Mutating a three-helix minibinder against the ribosomal protein uL10

The target was the bacterial large ribosomal subunit protein uL10, which helps anchor the ribosomal stalk; the stretch used here may be one domain of it. The binder was a 63-residue helical minibinder. Everything below, from contacts to changes in affinity, comes from computed structures scored at the modelled interface, and nothing was measured.

Target sequence: MRKGPRPEKVEWVAKMAEALKGCTATFFTSFHGLSTPELNNIRNELKKTGAYFHVIKNNLAKRAFVEAGYDINEDMFRGDNALAISYSDPVEVAKILKKHAEQLEKFLIKGGYLGKEFITPDQIKKLAELPPKPQLVAKLLGTLNAPIQGLVNVLNGVPRNLVYALNAIKEKKEKEG

Starting binder sequence: PSEEDLKNLERKYKKLMAIAKKGDIEALAEYSNKVKAEFAQNGGEEMVIIFMLLLVFVVKALQ

The two are predicted to dock like this:
Amino acid sequence: MRKGPRPEKVEWVAKMAEALKGCTATFFTSFHGLSTPELNNIRNELKKTGAYFHVIKNNLAKRAFVEAGYDINEDMFRGDNALAISYSDPVEVAKILKKHAEQLEKFLIKGGYLGKEFITPDQIKKLAELPPKPQLVAKLLGTLNAPIQGLVNVLNGVPRNLVYALNAIKEKKEKEG
Amino acid sequence: PSEEDLKNLERKYKKLMAIAKKGDIEALAEYSNKVKAEFAQNGGEEMVIIFMLLLVFVVKALQ
Repeated sequence: MRKGPRPEKVEWVAKMAEALKGCTATFFTSFHGLSTPELNNIRNELKKTGAYFHVIKNNLAKRAFVEAGYDINEDMFRGDNALAISYSDPVEVAKILKKHAEQLEKFLIKGGYLGKEFITPDQIKKLAELPPKPQLVAKLLGTLNAPIQGLVNVLNGVPRNLVYALNAIKEKKEKEG
Repeated sequence: PSEEDLKNLERKYKKLMAIAKKGDIEALAEYSNKVKAEFAQNGGEEMVIIFMLLLVFVVKALQ
């Protein structure tokens, strides 16, 4: 019977849209035919990185992505669907998903978003092949100058003048928003 | 990535940081799209992915 079926769907969509605003990447996967232990292994590995792994309802998830400001790829919202949500290092999440997709024939990476930009399964494979985050930064520093070094140092414990400059930029952004 | 690609990335990163320092989020988004399109045409897929990842970290640092 119908008695407020919209409130719980509305709440789910709102919560997912909020989760999407805080993420660095999202990855769509197909998992039909995986056992519960296989799914739990994937979920537990992703949890160790601070990521989440959710089986999603396509119509609700699509609404959440639209609400969060995404330019959606309709194909990502067809069939069985589980979403991995990264909040820190999307390379690490991509490596975990690639590993399981190589080991489990029925676990497929369908695509995703890096930030809000759509990325294909081939691009996710290339993302997974990048060096770990500190090594990537070091490789970029081999070709880039001291301002990038200073940004890394802000993230890892830092000269105060750079922290102050970044905070000033952040405060300016909040005033405009 | 070629040495020329990395020099190009360095130039674009410097401009990204200047825009980010000003706090102009729309200009940052506009320039990032321009750079991505240029890499897609000239530098190939690896440079697009590296640039997109760099963007994610720059945006996160501004939050």

The site on uL10 was mostly greasy, with charges around it. In the starting model, the binder's helix 3 did most of the work. Its I49, I50 and L53 lay against target residues Q123, L127, L130, P90 and V91, while M52 and V56 reached L114, E117, I119 and T24. Near the end of that helix, F57 covered P90 and K133, and K60 touched T24 and hydrogen-bonded to the backbone of Y87. E45, at the helix's start, rested on K126. Helix 1 added Y13 on I148 and M17 on L151, and helix 2 added K36, salt-bridged to E117. This design was the first baseline, and each mutant was compared with the best design so far.

The first mutant was E10K/K21T/E45Y. In the baseline, E10 on helix 1 only grazed target L144, K21 had no steady partner, and E45 sat on K126. It was binding to the target that was assessed for the E10K/K21T/E45Y variant; the variant was predicted to bind far less strongly than the baseline, which stayed in place. The model gave no trustworthy placement, so new contacts could not be read. Losing the negative charge of E45 beside K126 may have contributed.

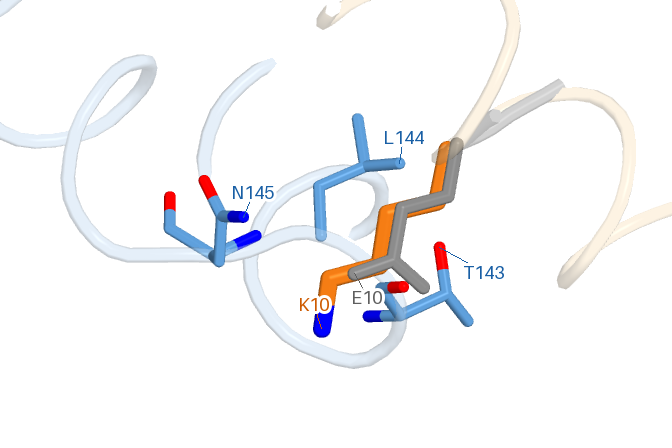
E10K on binder helix 1, with the old side chain in gray, the new one in orange and target residues T143, L144 and N145 in blue. In every panel, a dashed line is a polar contact in that particular model; a bond that most other predictions lack is treated as absent in the text.

Next came A20Q/E45N/K60A. A20 on helix 1 touched nothing steadily, E45 again met K126, and K60 held T24 and the backbone of Y87. In the A20Q/E45N/K60A variant, predicted recognition of the target was much poorer, and the baseline was kept. No reliable pose emerged. Alanine is too short and nonpolar to replace the hydrogen bond of K60, which is one plausible cause.

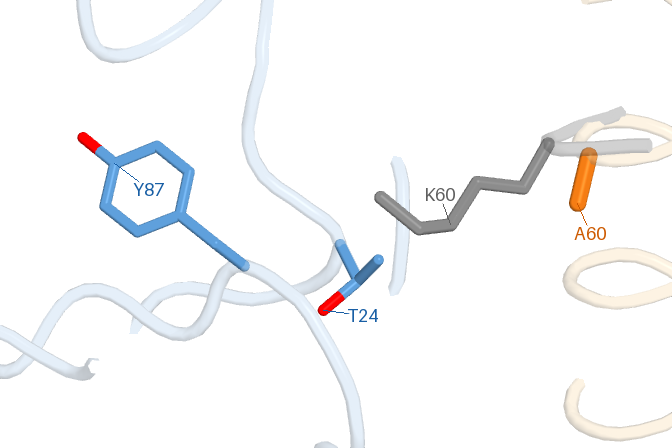
K60A near the end of binder helix 3, with target residues T24 and Y87.

The E10F/I49M/M52F mutant altered E10 beside L144, I49 against Q123 and L127, and M52 against L114, E117 and I119. Flag on E10F/I49M/M52F: possible affinity loss, and a large one by prediction. The baseline did not change. The binder's position was again uncertain; the stiff, bulky ring of F52 may have suited the space poorly, though the mutations were not separated.

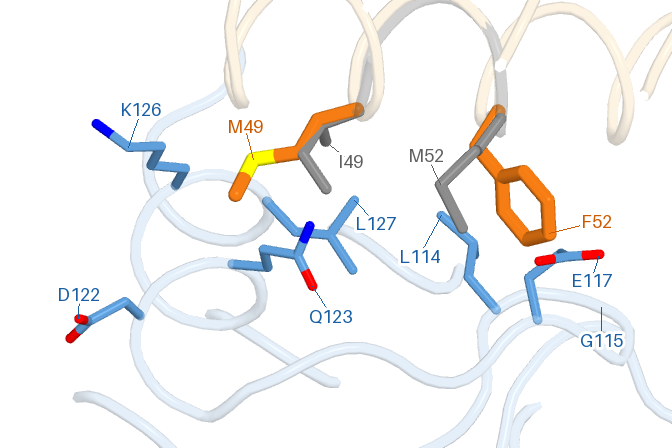
I49M and M52F on binder helix 3, with target residues including L114, E117, Q123 and L127.

In L6S/L53V/F57D, L6 on helix 1 had no steady contact, L53 touched P90, V91 and L127, and F57 covered P90 and K133. It was binding to the target that was assessed for this variant, and it was predicted to bind far less strongly than the baseline, which was retained. No dependable contacts remained to compare. Aspartate has none of phenylalanine's greasy surface, a likely handicap beside P90.

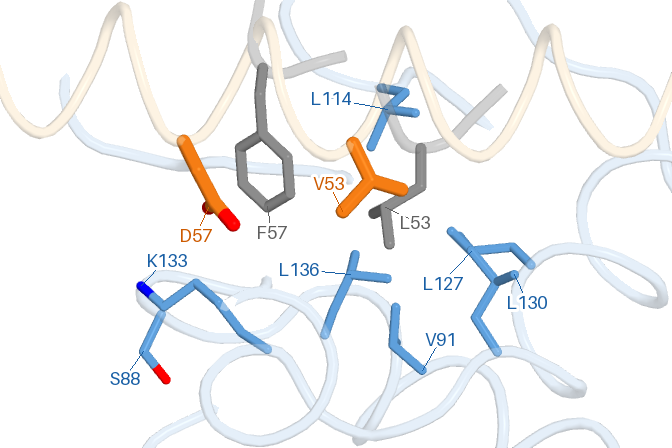
L53V and F57D on binder helix 3, with target residues including V91, L127 and K133.

The L9I/L54F/F57M mutant changed L9 on helix 1, which brushed L140; L54 on helix 3, which had no steady contact; and F57, on P90 and K133. In this variant, recognition of the target was predicted to be poorer, a plain loss rather than a collapse, and the baseline stood. The pose moved. F54 now met V137 and L28 met V154, but I9 lost its touch on L140, and M57 kept P90 without K133. The missing aromatic ring over K133 may have outweighed the gains.

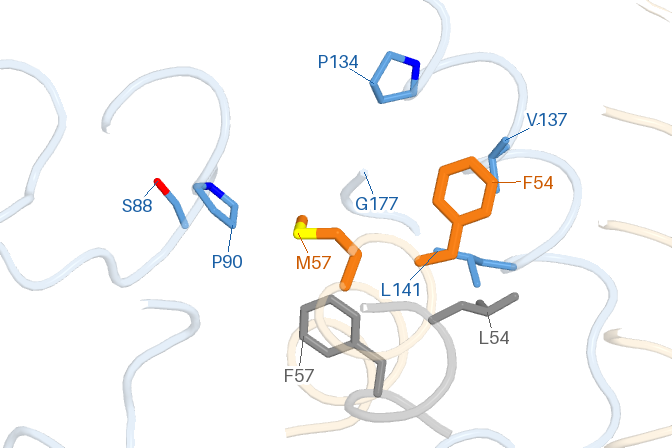
L54F and F57M on binder helix 3, with target residues including P90, V137 and L141.

E10N/E45K/L53Y replaced E10 near L144, E45 on K126, and L53 on P90, V91 and L127. Flag on E10N/E45K/L53Y: possible affinity loss, predicted to be large. The baseline was unchanged, and the model could not settle the binder. Lysine at 45 would put a positive charge opposite the positive K126, a probable source of repulsion.

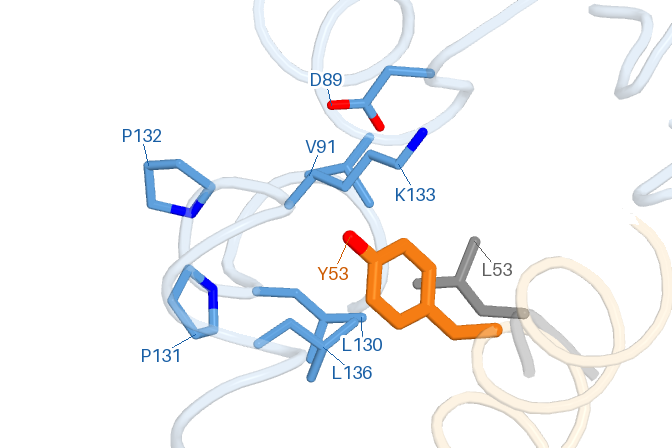
L53Y on binder helix 3, with target residues including V91, L130 and K133.

K22Y/I50V/V56L followed. K22 on helix 1 had no steady partner, I50 on helix 3 lay on L130, and V56 fitted between T24 and L114. The variant was predicted to bind the target far less strongly than the baseline, which was kept. Its placement was unreliable. Leucine is larger than valine, so crowding at 56 is possible, but nothing here isolated it.

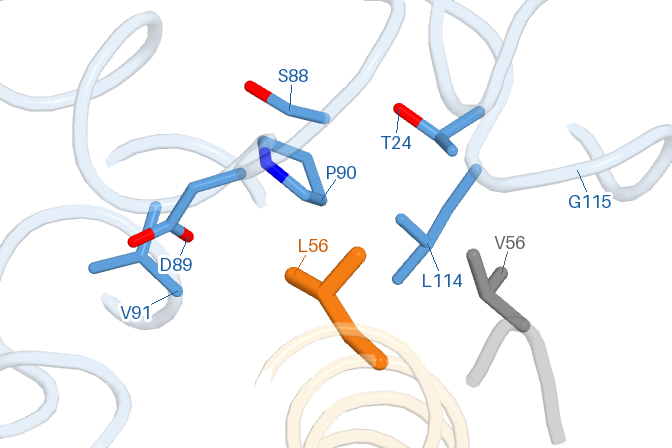
V56L on binder helix 3, with target residues including T24, P90 and L114.

The K14N/N33D/F57R mutant changed K14 on helix 1, without a steady contact; N33 on helix 2, which grazed E117; and F57, on P90 and K133. In the K14N/N33D/F57R variant, predicted recognition of the target was much poorer, so the baseline remained. No confident contacts formed. Arginine at 57 would bring positive charge close to K133, and aspartate at 33 negative charge close to E117; either may have hurt.

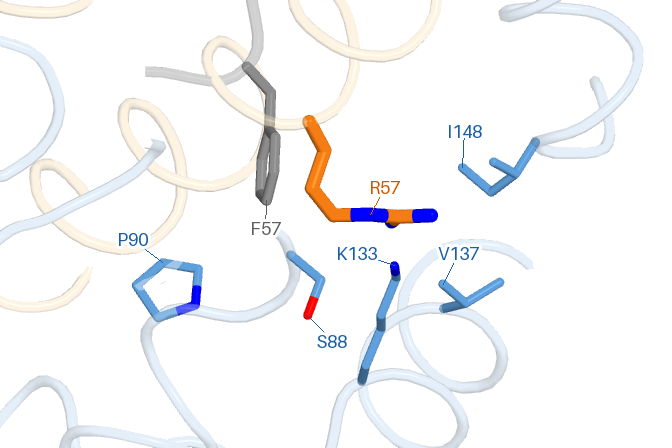
F57R on binder helix 3, with target residues including P90 and K133.

In L6R/K36F/L62I, L6 and L62, on helices 1 and 3, had no steady contacts, while K36 on helix 2 formed the salt bridge with E117. Flag on L6R/K36F/L62I: possible affinity loss, again large by prediction. The baseline held, and the pose was not resolved. Phenylalanine carries no charge, so it could not have kept the bridge to E117.

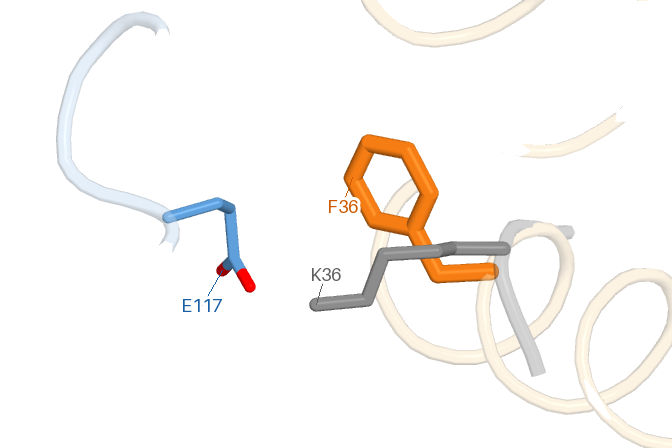
K36F on binder helix 2, with target residue E117.

E45Q/M52I/F57T touched three contact positions on helix 3: E45 on K126, M52 on L114, E117 and I119, and F57 on P90 and K133. The variant was predicted to bind far less strongly than the baseline, which stayed as it was. No firm interface was modelled. Threonine is small and offers little of phenylalanine's greasy area, which probably mattered, though the share of each mutation is unknown.

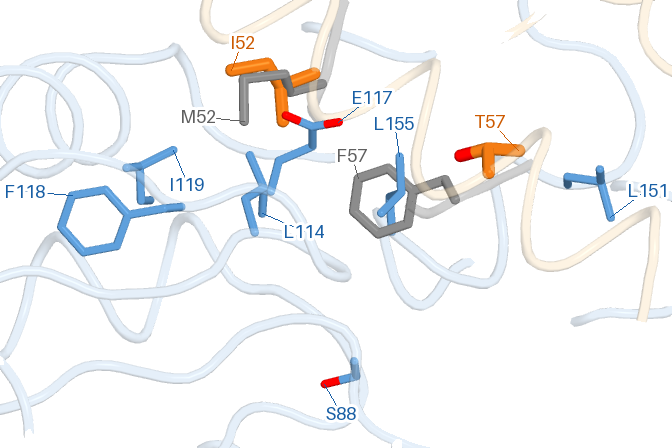
M52I and F57T on binder helix 3, with target residues including L114, E117 and I119.

E45H/V56L/F57M also fell entirely on helix 3, replacing E45 on K126, V56 on T24 and L114, and F57 on P90 and K133. In this variant, recognition was predicted to be much poorer, and the baseline was kept. With no settled pose, the contacts could not explain the drop. The loss of the aromatic ring at 57 is one candidate among three.

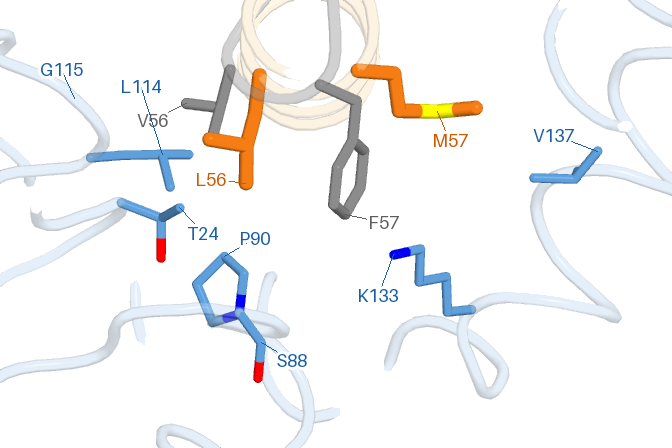
V56L and F57M on binder helix 3, with target residues including T24, P90, L114 and K133.

L6W/G44A/I49L came next. L6 on helix 1 and G44 in the loop before helix 3 had no steady contacts; I49 lay against Q123 and L127. Flag on L6W/G44A/I49L: possible affinity gain, a plain one by prediction, and this mutant became the new baseline. The pose shifted. W6 now covered L136, K139, L140 and T143, L49 kept its partners and added K126, and A44 still touched nothing. Tryptophan's broad aromatic surface probably helped at a previously idle position.

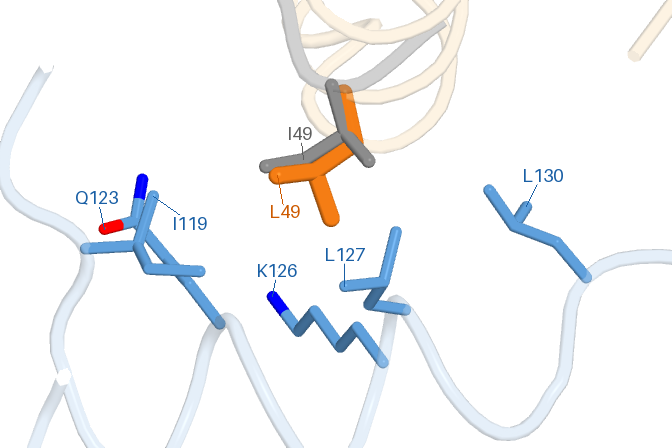
I49L on binder helix 3, with target residues including Q123, K126 and L127.

On that baseline, E10Q/I50M/L55K was built. E10 lay against L144, I50 against L130, and L55 on helix 3 had no steady contact. The variant was predicted to bind more strongly than the baseline, and it took over that role. After another shift, Q10 touched T143 as well as L144, M50 kept L130, K55 formed a salt bridge with E117, and L54 gained L136. L53 gave up V91, L114 and L127. The new charge pair probably helped offset that.

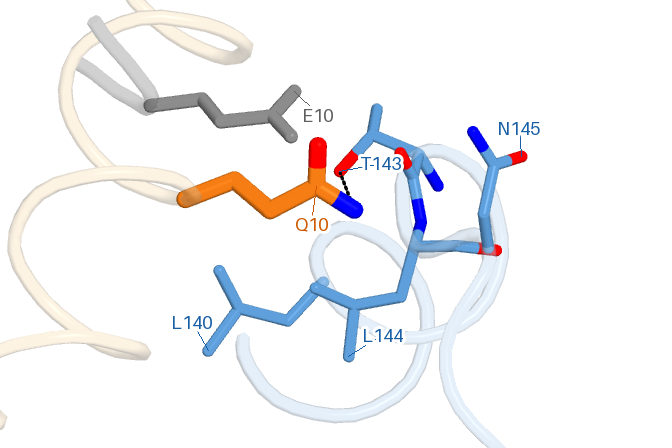
E10Q on binder helix 1, with target residues L140, T143, L144 and N145.

K36S/L54Q/L62E then changed K36, salt-bridged to E117; L54, resting on L136 and L140; and L62, without a steady partner. In the K36S/L54Q/L62E variant, recognition of the target was predicted to be much poorer, and the baseline stayed. S36 had no steady contact and Q54 kept only L140. E62 reached I148 and V152, P1 met P131 and M17 met I148, yet these did not compensate. Losing the charge pair at 36 is a likely contributor.

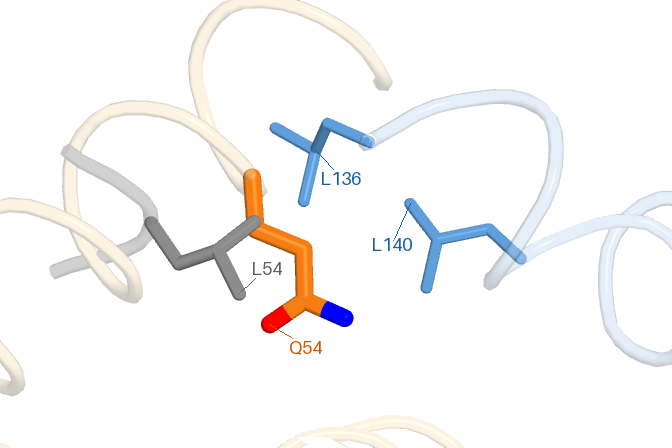
L54Q on binder helix 3, with target residues L136 and L140.

In K7R/I25K/F39Y, none of the replaced residues, K7 on helix 1 and I25 and F39 on helix 2, had a steady contact with the target. Flag on K7R/I25K/F39Y: possible affinity gain, predicted to be plain, and the mutant became the baseline. The new side chains touched nothing steadily either. Elsewhere, Y13 gained P147 and K60 hydrogen-bonded to the backbone of Y87. The contacts do not show how the mutations produced this.

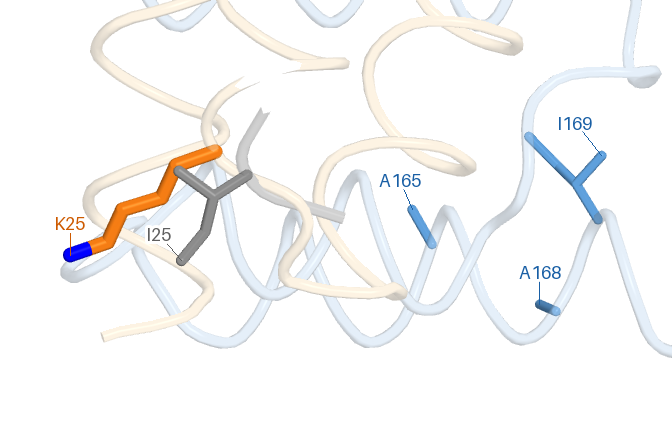
I25K on binder helix 2, with target residues A165, A168 and I169.

Q10V/K36R/L49V altered Q10, which touched L140 and T143 and hydrogen-bonded to T143 and to the backbone of L140; K36, paired with E117; and L49, on Q123 and K126. The variant was predicted to bind less strongly than the baseline, a plain loss, so the baseline was kept. R36 held the salt bridge, V49 exchanged K126 for L127, and V10 met L140 and L144. S32, M52 and L53 gained contacts with E117, I119 and L127, but W6 lost P131, and Y13 lost P147 and its hydrogen bond to the backbone of L151. Valine's nonpolar side chain could not make the hydrogen bonds of Q10, a probable cost.

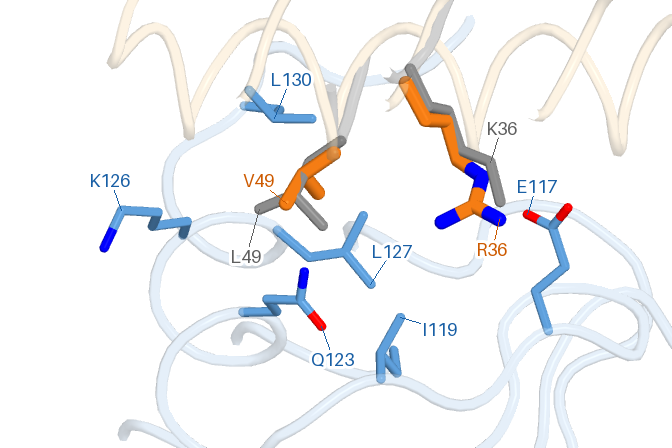
K36R and L49V on binder helices 2 and 3, with target residues including E117, Q123, K126 and L127.

The last mutant was W6R/K25A/M52K. W6 covered P131, L136 and K139, K25 had no steady contact, and M52 lay on L114 and E117. In the W6R/K25A/M52K variant, recognition was predicted to be much poorer, and the baseline stood. R6 hydrogen-bonded to the backbone of K139 and touched L140, while K52 formed a salt bridge with E117 but lost L114. Y13 lost its contacts with P147 and L151. The polar gains apparently did not replace the lost greasy surface.

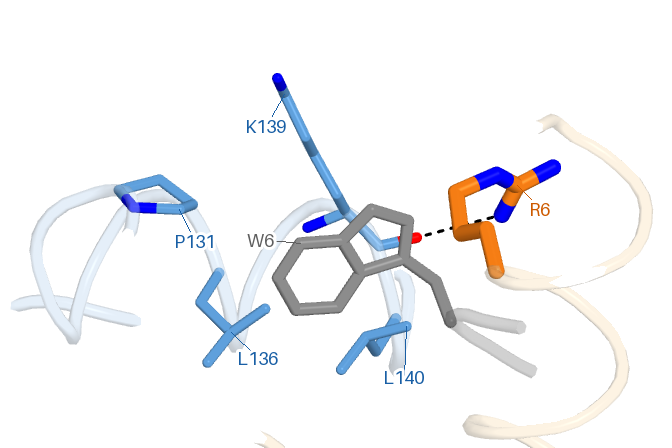
W6R on binder helix 1, with target residues P131, L136, K139 and L140.

The overall best was therefore the K7R/I25K/F39Y mutant, which also carried L6W, G44A, I49L, E10Q, I50M and L55K. It was predicted to bind far more strongly than the starting design.

Final binder sequence: PSEEDWRNLQRKYKKLMAIAKKGDKEALAEYSNKVKAEYAQNGAEEMVLMFMLLKVFVVKALQ

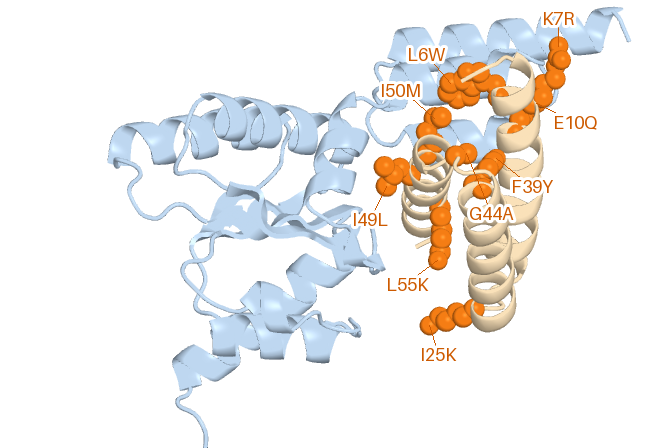
The whole final complex, with uL10 in pale blue, the binder in pale orange and the side chains that differ from the start as orange spheres.

The predictions favored a binder that met uL10 with a greasy helix 3 and a well-filled helix 1. On helix 3, they favored leucine at 49, methionine at 50 and 52, valine at 56 and phenylalanine at 57, facing target residues such as L114, L130 and P90. Every replacement tried at 52, 56 or 57 came with a predicted loss, but always alongside other mutations, so the cost of each is uncertain. On helix 1, a large aromatic at 6 looked useful over L136 and K139, and glutamine at 10 suited the mixed surface around L140 and T143.

Charge seemed to matter at the edges. A positive side chain at 36 and at 55 could pair with the target's E117, and arginine at 36 kept that pair even in a weaker mutant. Glutamate at 45 suited K126, where every neutral or positive substitute appeared in a losing combination. Lysine at 60 was worth keeping for its reach to the backbone of Y87. The predictions argued against placing positive charge at 45 or 57, near K126 and K133, and against trading greasy contact at 6 or 52 for charge. Mutations away from the interface could accompany a gain too, as at 7, 25 and 39, but the contacts gave no rule for choosing them.